Designing a minibinder for a cyanobacterial tetratricopeptide repeat protein

The chemical problem at this site was to cover a greasy patch while accommodating the polar groups around it. The target, a tetratricopeptide repeat protein from Cyanophyceae, presented leucines and a tyrosine on neighbouring helices, bordered by acids, amides and loops. The starting binder had 64 residues and three helices.

Target sequence: MRLKLLGDKHPDVATSLNNLAGLYRSQGRYDEAEVLLKQALEMSQNLLGNKHPSVANGFNNLALLYNIQGRYEEAEPLYKHALEMFQKLLGNEHPSVATSLFNLGTLYQKQKNYPQAETAYRQALAITNIKLGPSHPLTSKIQGWLNSLPKPSN

Starting binder sequence: SDDELFDALLAGAQFESEEARRRQKRYLMRLFEAFEELYRRNPNPSKEEIARVGRRIEEEARAE

Predicted starting complex, target first:
């Protein structure tokens, strides 16, 4: 595959593979989705290098698929890698960082690691309240998940 | 239709040329058709069978 075919327009090629993977994921066809997400990620890495937001998004998408399947040991390092990439590339208060933190929070909550889930959700809310506003759908969604956590006992 | 589905999957994407768009559309269509054919032959295919199909289609697309 030629590198020069991959200017500003070729991240969109990986996007189409991600979209098809999303279709299979919505149908519960997780093995097809995984194949497509890995192909999209490899394409992004080869074309854009490992220091690009599209590659971080690819890791995040693969982690989400594993998270849905209860494959937490495989999901966590991918989510953390995507988070670190977004922080370095886009800054600690970028909405993509908030989305990554939210995703990690849902993983921790599924593992019943409620203290880490709460920390992740609160960090994500701090970003989305400022950058998107308290009425934004993502802010409301994260607040709902935070509210669903068990309260600490007195 | 499947054609409309694949056009929708490509919507919002930008390509260097219409030829590049057609190549990506064909690639998506081949992947979809190959997975559906696998399921018609074997309603419970293994992860390895699915991965092998995906690799085959990717290799064929590169050979174009």
């Amino acid at each position: 595959m030629r590198l020069k075919l991959l200017g500003d327009k070729h991240p969109d090629v990986a996007t189409s593979l991600n979209n098809l993977a999303g279709l299979y994921r919505s149908q519960g066809r997780y093995d097809e989705a995984e194949v497509l997400l890995k192909q999209a990620l490899e394409m992004s890495q080869n074309l854009l290098g490992n220091k690009h937001p599209s590659v971080a998004n690819g890791f995040n998408n693969l982690a989400l698929l594993y998270n849905i399947q209860g494959r937490y040991e495989e999901a966590e390092p991918l989510y953390k890698h995507a988070l670190e990439m977004f922080q370095k590339l886009l800054g600690n208060e970028h909405p993509s960082v908030a989305t990554s933190l939210f995703n990690l929070g849902t993983l921790y909550q599924k593992q019943k690691n409620y203290p880490q889930a709460e920390t992740a959700y609160r960090q994500a809310l701090a970003i989305t309240n400022i950058k998107l506003g308290p009425s934004h759908p993502l802010t409301s969604k994260i607040q709902g998940w935070l509210n669903s956590l068990p309260k600490p006992s007195n | 239709s499947d054609d409309e589905l694949f056009d929708a999957l490509l919507a919002g994407a930008q390509f260097e040329s219409e030829e590049a768009r057609r190549r990506q559309k064909r690639y998506l269509m081949r992947l979809f058709e190959a997975f559906e054919e696998l399921y018609r032959r074997n309603p419970n295919p293994s992860k390895e069978e699915i991965a092998r199909v995906g690799r085959r289609i990717e290799e064929e697309a590169r050979a174009e």

Nothing was measured in the lab: all structures and outcomes were computed. Each candidate was made from the current lead, initially the starting binder, and compared with it.

The first candidate, Q24->Y, was a poorer predicted binder than the start. Binder Q24, on helix 2, had rested against target V13 and S16 and hydrogen bonded to S16. With tyrosine, the model found no reliable placement for the binder. The rigid ring probably could not put its hydroxyl where the flexible glutamine had put its amide.

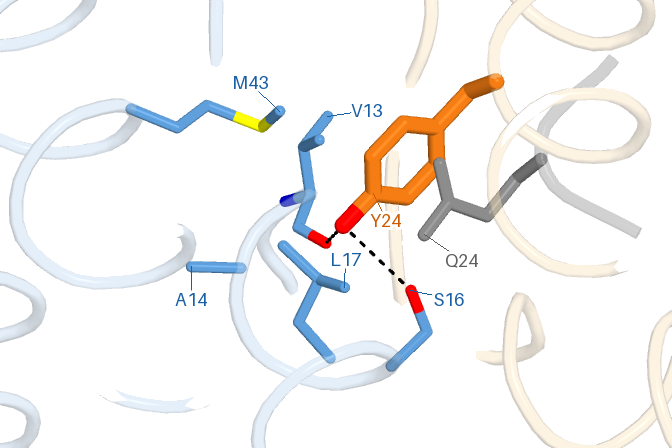
Q24->Y near target V13, S16 and L17, with the old side chain in gray, the new one in orange and target residues in blue. Each close-up shows one of several predicted models, with close polar atoms joined by dashes; the description keeps to bonds found in a majority of the models.

With L5->I/G12->P, the modelled interface deteriorated sharply. Binder L5, on helix 1, had leaned on target L23, while G12 sat in the following loop without a lasting contact. The candidate had no dependable docking position. Isoleucine branches closer to the backbone than leucine, and proline forbids many conformations open to glycine, so either edit could have been responsible.

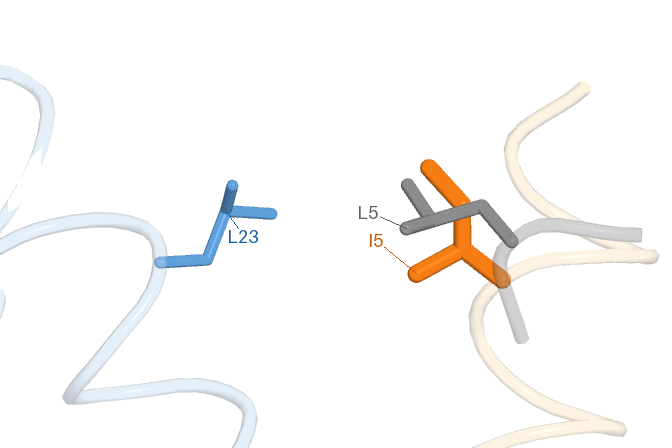
L5->I beside target L23.

F35->Y was expected to reduce affinity greatly. Binder F35, on helix 2, had nestled among target Y24, E32 and L36, and adding just a hydroxyl left the binding mode uncertain. This suggested a close-fitting pocket with little room for an extra atom, or no partner for a buried polar group.

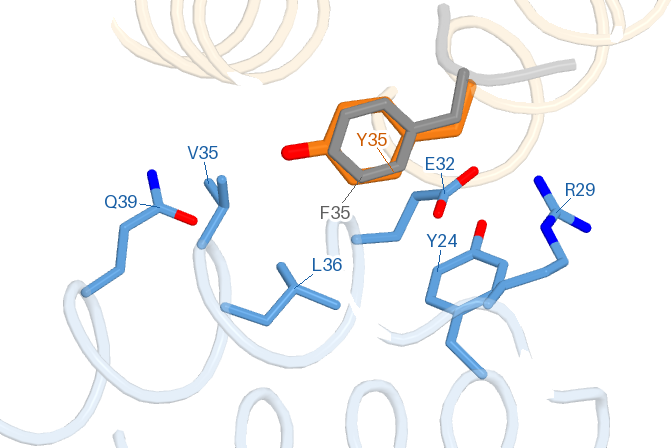
F35->Y among target Y24, E32, V35 and L36.

R22->E scored above the start and became the current lead. Neither arginine nor glutamate at this helix 2 position made a persistent contact with the target, so the contacts did not explain the gain. The charge reversal may have acted within the binder, easing repulsion in a stretch rich in arginine and lysine.

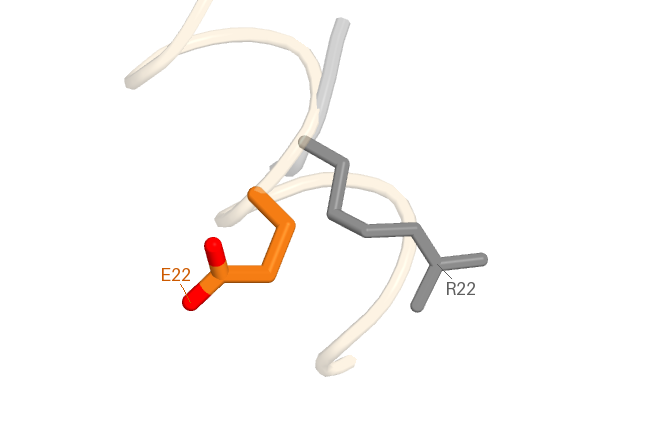
R22->E, with no target residue close enough to be drawn.

The modelled interaction got much weaker with E36->P. Binder E36, on helix 2, had formed a salt bridge with target R29, and the proline version could not be placed with confidence. Proline removed the charge and also lacks the backbone NH that a helix uses for hydrogen bonding, so the damage may have been both local and structural.

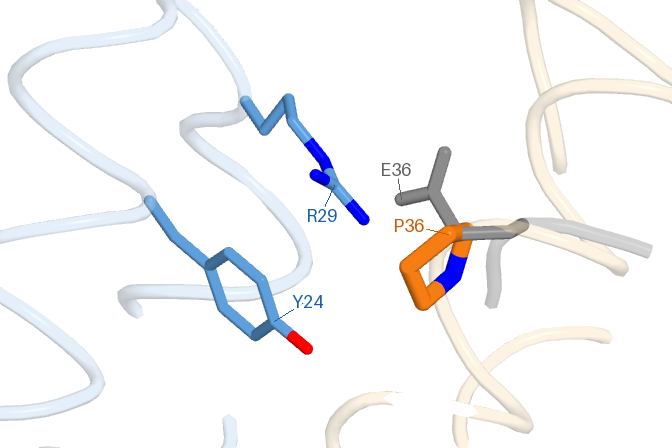
E36->P near target Y24 and R29.

E16->N/E58->L was a better predicted binder, and both edits were carried forward. In the binder's loop, E16 had been out of regular contact, whereas N16 just brushed target L6, G7 and H10. On helix 3, E58 had only grazed target Q39, but L58 settled against it. Elsewhere, binder F35 gained contact with target V35, and binder R62 formed a salt bridge with target E42. Leucine plausibly covered the glutamine's side chain better and removed an acid that had lain near target E42 in the starting model, although the two edits were not separated.

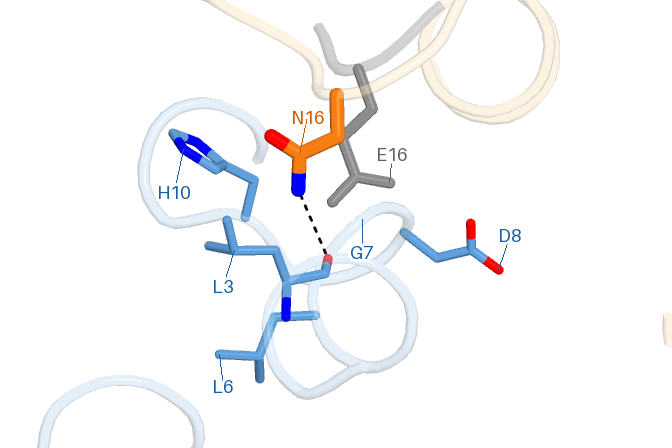
E16->N near target L6, G7 and H10.

F32->G/E36->K scored far below the current lead. On helix 2, binder F32 had lain against target Y24, while binder E36 now hydrogen bonded to that tyrosine as well as pairing with target R29. No convincing complex emerged. Glycine removed the ring and tends to loosen helices, and lysine would have brought a positive charge toward the arginine. Both were plausible causes.

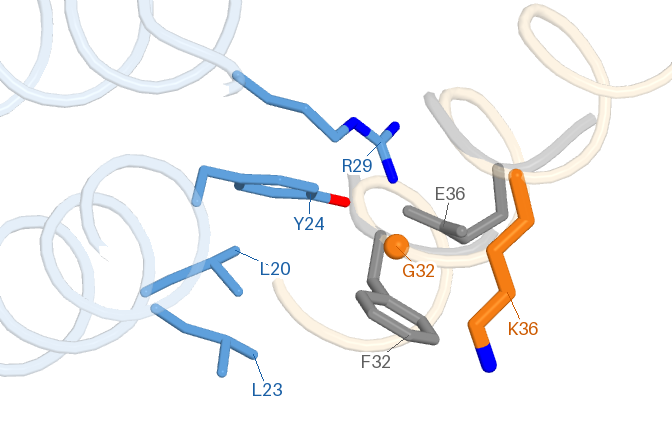
F32->G/E36->K overlaid on the earlier pose, near target L20, Y24 and R29.

The modelled interface improved with A13->E/N16->E, which became the current lead. Binder A13, in the loop, had made only glancing contact with target D12. The new E13 lay along target V13 and A14 and hydrogen bonded to the backbone of target T15 and S16, as well as to the S16 side chain. Binder L10 also came to rest on target S16. Position 16 returned to its original glutamate and lost its faint contacts.

Target T15 and S16 lay at the beginning of a helix, where exposed backbone NH groups welcome a carboxylate. Such helix capping by binder E13 was the likeliest explanation for the gain, though the paired edit prevented a firm assignment.

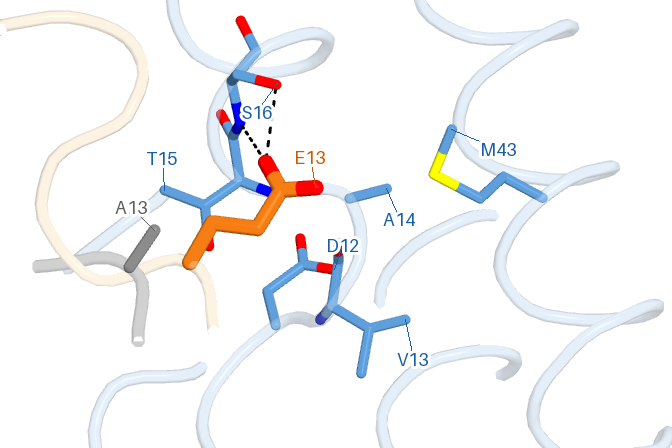
A13->E beside target V13, A14, T15 and S16.

E13->W gave a much poorer predicted binder. The glutamate's hydrogen bonds to target T15 and S16 could not be reproduced by tryptophan, which is bulky and has no comparable acceptor, and the model no longer settled on a bound arrangement. This single edit supported the idea that the loop position needed a compact hydrogen bond acceptor more than extra nonpolar surface.

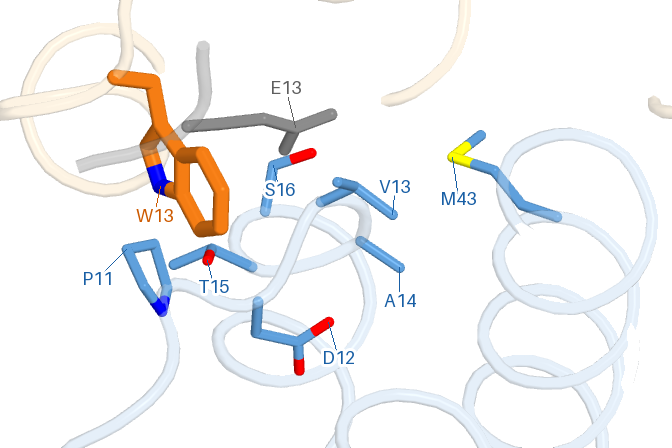
E13->W overlaid on the earlier pose, near target V13, A14, T15 and S16.

For L10->K/I50->V, the expected reduction in affinity was large. Binder L10, on helix 1, had touched target S16, and binder I50, on helix 3, had rested against target D31 and E32. The candidate's placement was unreliable. Lysine put a charge in place of a nonpolar contact and valine shortened the reach toward the target, but their shares of the loss were unknown.

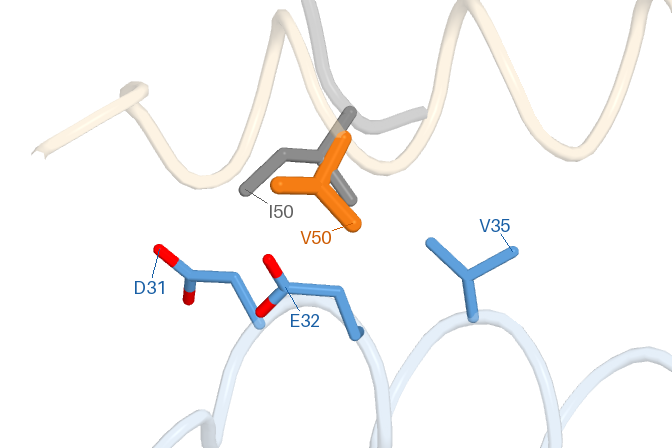
I50->V overlaid on the earlier pose, near target D31, E32 and V35.

A8->E/Y39->F scored well below the current lead, by a large margin. Binder A8, on helix 1, had skimmed target N19, and binder Y39, on helix 2, had leaned on target R29. The candidate docked differently: E8 made no regular contact, and F39 lay among target Y24, E32, V35 and L36, the pocket previously filled by binder F35. Removing the hydroxyl may have let a second phenyl ring compete for that pocket, though the new acid could also have driven the shift.

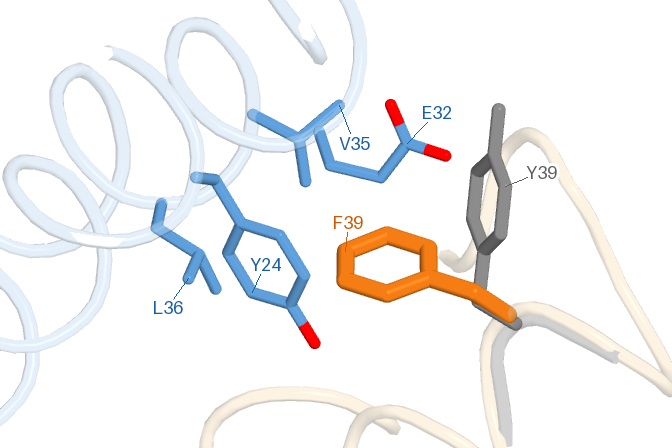
Y39->F with the earlier binder overlaid on the new pose, near target Y24, E32, V35 and L36.

After Q24->A/L28->F, the modelled interaction was far weaker. Both binder positions lay on helix 2, where Q24 had hydrogen bonded to target S16 and L28 had fitted against target S16, L17 and L20. No trustworthy arrangement was found. Alanine could not make the hydrogen bond, echoing the earlier loss with tyrosine, and phenylalanine may have crowded the leucine's space.

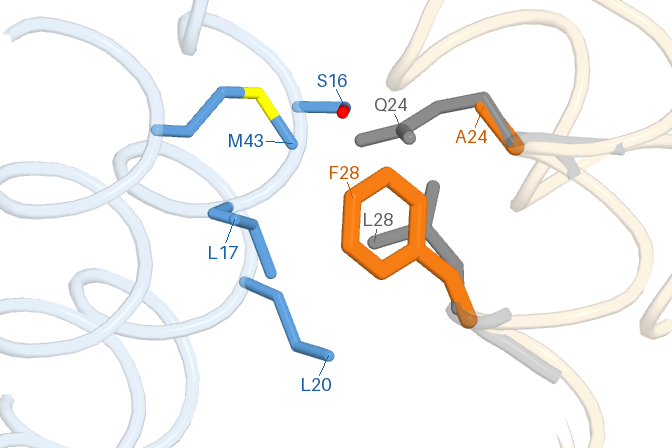
Q24->A/L28->F overlaid on the earlier pose, near target S16, L17 and L20.

The pair L9->K/I50->Y made the modelled interface deteriorate severely. Binder L9, on helix 1, had sat against target N19 and L20, with a backbone hydrogen bond to N19, and binder I50 had met target D31 and E32. The docking became uncertain. A charged lysine seemed ill suited to covering a leucine, and tyrosine may have been too large for position 50. Both replacements of I50 had come with a lysine on helix 1, so its own tolerance remained unclear.

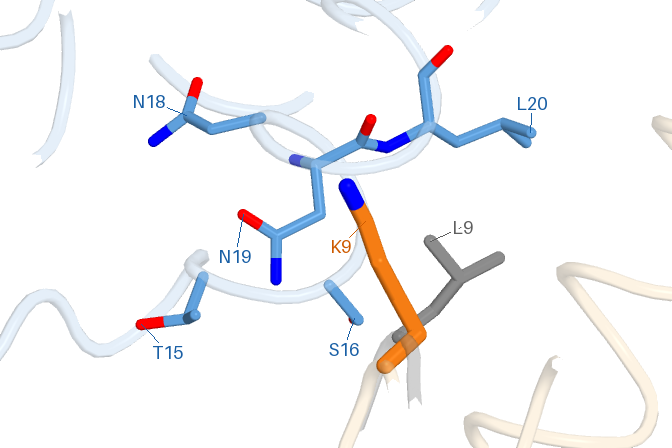
L9->K overlaid on the earlier pose, near target S16, N19 and L20.

L31->F/F35->W was a far poorer predicted binder. These binder residues lay a turn apart on helix 2, with L31 touching target L36 and F35 enclosed by target Y24, E32, V35 and L36. With both enlarged, the model could not seat the binder reliably. The edits kept the surface hydrophobic but probably overfilled the space around target L36.

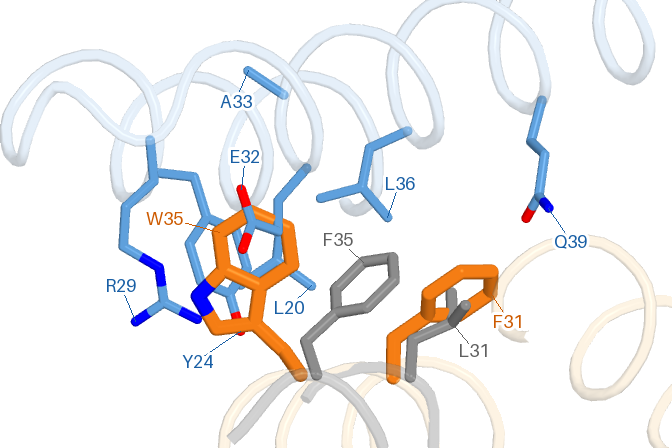
L31->F/F35->W overlaid on the earlier pose, near target Y24, E32 and L36.

L28->M/F32->L was expected to reduce affinity substantially. Binder L28 had covered target S16, L17 and L20, while binder F32 by now only brushed target L20 and Y24. Although both helix 2 edits were conservative, the bound position became doubtful. Methionine may have lacked the leucine's branched fit, or F32 may have supported the binder's own fold, but the contacts alone did not account for so large a loss.

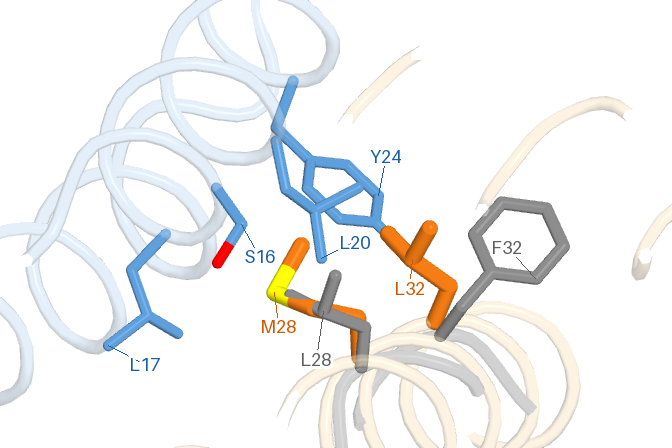
L28->M/F32->L overlaid on the earlier pose, near target S16, L17, L20 and Y24.

With E36->F, the modelled interaction became much weaker. Phenylalanine could supply neither the salt bridge to target R29 nor the hydrogen bond to target Y24, and no well-defined complex was obtained. Unlike proline, it is compatible with a helix, and this time no second edit was involved. Loss of the carboxylate was therefore the simplest explanation shared by the proline, lysine and phenylalanine candidates.

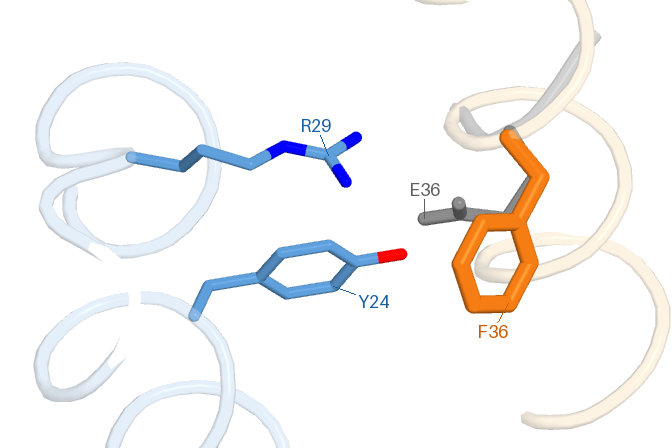
E36->F overlaid on the earlier pose, near target Y24 and R29.

F35->I scored far below the current lead. The binder's phenyl ring had spanned target Y24, E32, V35 and L36, and with isoleucine the model lost confidence in the placement. A shorter, branched side chain probably left the pocket partly empty. Together with the tyrosine and tryptophan candidates, this suggested a need for a flat, nonpolar group of just phenylalanine's size.

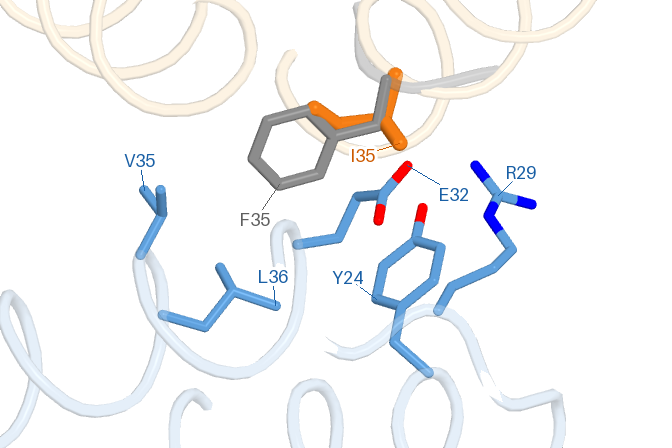
F35->I overlaid on the earlier pose, among target Y24, E32, V35 and L36.

The modelled interface deteriorated greatly with A8->N/L28->A. Binder A8 had made only slight contact with target N19, whereas binder L28 had been lodged against target S16, L17 and L20. No secure binding mode was predicted. Alanine would have left a gap over the target's leucines, and asparagine may have weakened helix 1. Every candidate that replaced L28 lost heavily, but each also carried another edit.

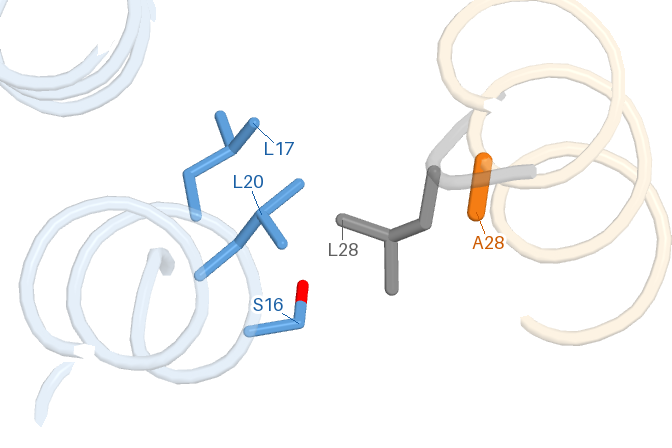
L28->A overlaid on the earlier pose, near target S16, L17 and L20.

The best design overall was the candidate produced by A13->E/N16->E. It differed from the start by A13->E/R22->E/E58->L, since position 16 had reverted. It was a far better predicted binder than the start, and its interface was modelled with confidence.

Final binder sequence: SDDELFDALLAGEQFESEEARERQKRYLMRLFEAFEELYRRNPNPSKEEIARVGRRILEEARAE

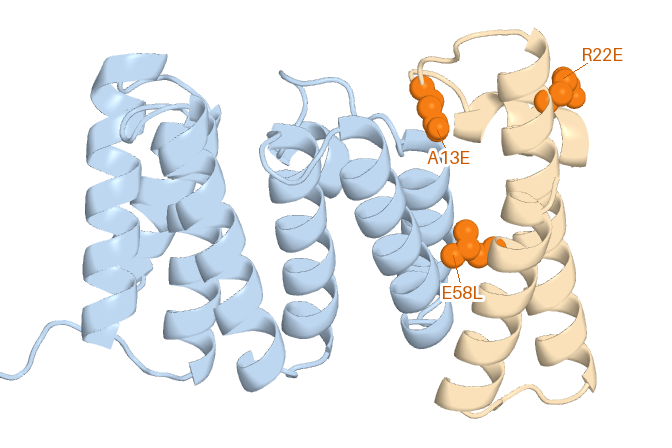
The final complex, with the target in pale blue, the binder in pale orange and side chains that differ from the start as orange spheres.

The predictions favored a closely fitted nonpolar centre held by precisely placed polar groups. The clearest preferences, each tested by single edits, were for phenylalanine at binder position 35 in the pocket of target Y24, E32, V35 and L36; glutamate at 36 facing target R29 and Y24; glutamate at 13 capping the helix at target T15 and S16; and glutamine at 24 hydrogen bonding to target S16. Glutamate was also preferred to arginine at 22, away from the interface.

Paired edits gave less certain support for binder L9 and L28 over target L20, L10 on target S16, L31 on target L36, I50 against target D31 and E32, and L58 on target Q39, and for retaining binder F32 and Y39. Salt bridges from binder K47 and R62 to target E34 and E42, and the hydrogen bond from binder Y27 to target Q39, went untested. The predictions argued against resizing the central hydrophobic side chains, replacing them with polar or charged ones, putting proline in helix 2, or trading the hydrogen bonding groups for aromatic bulk.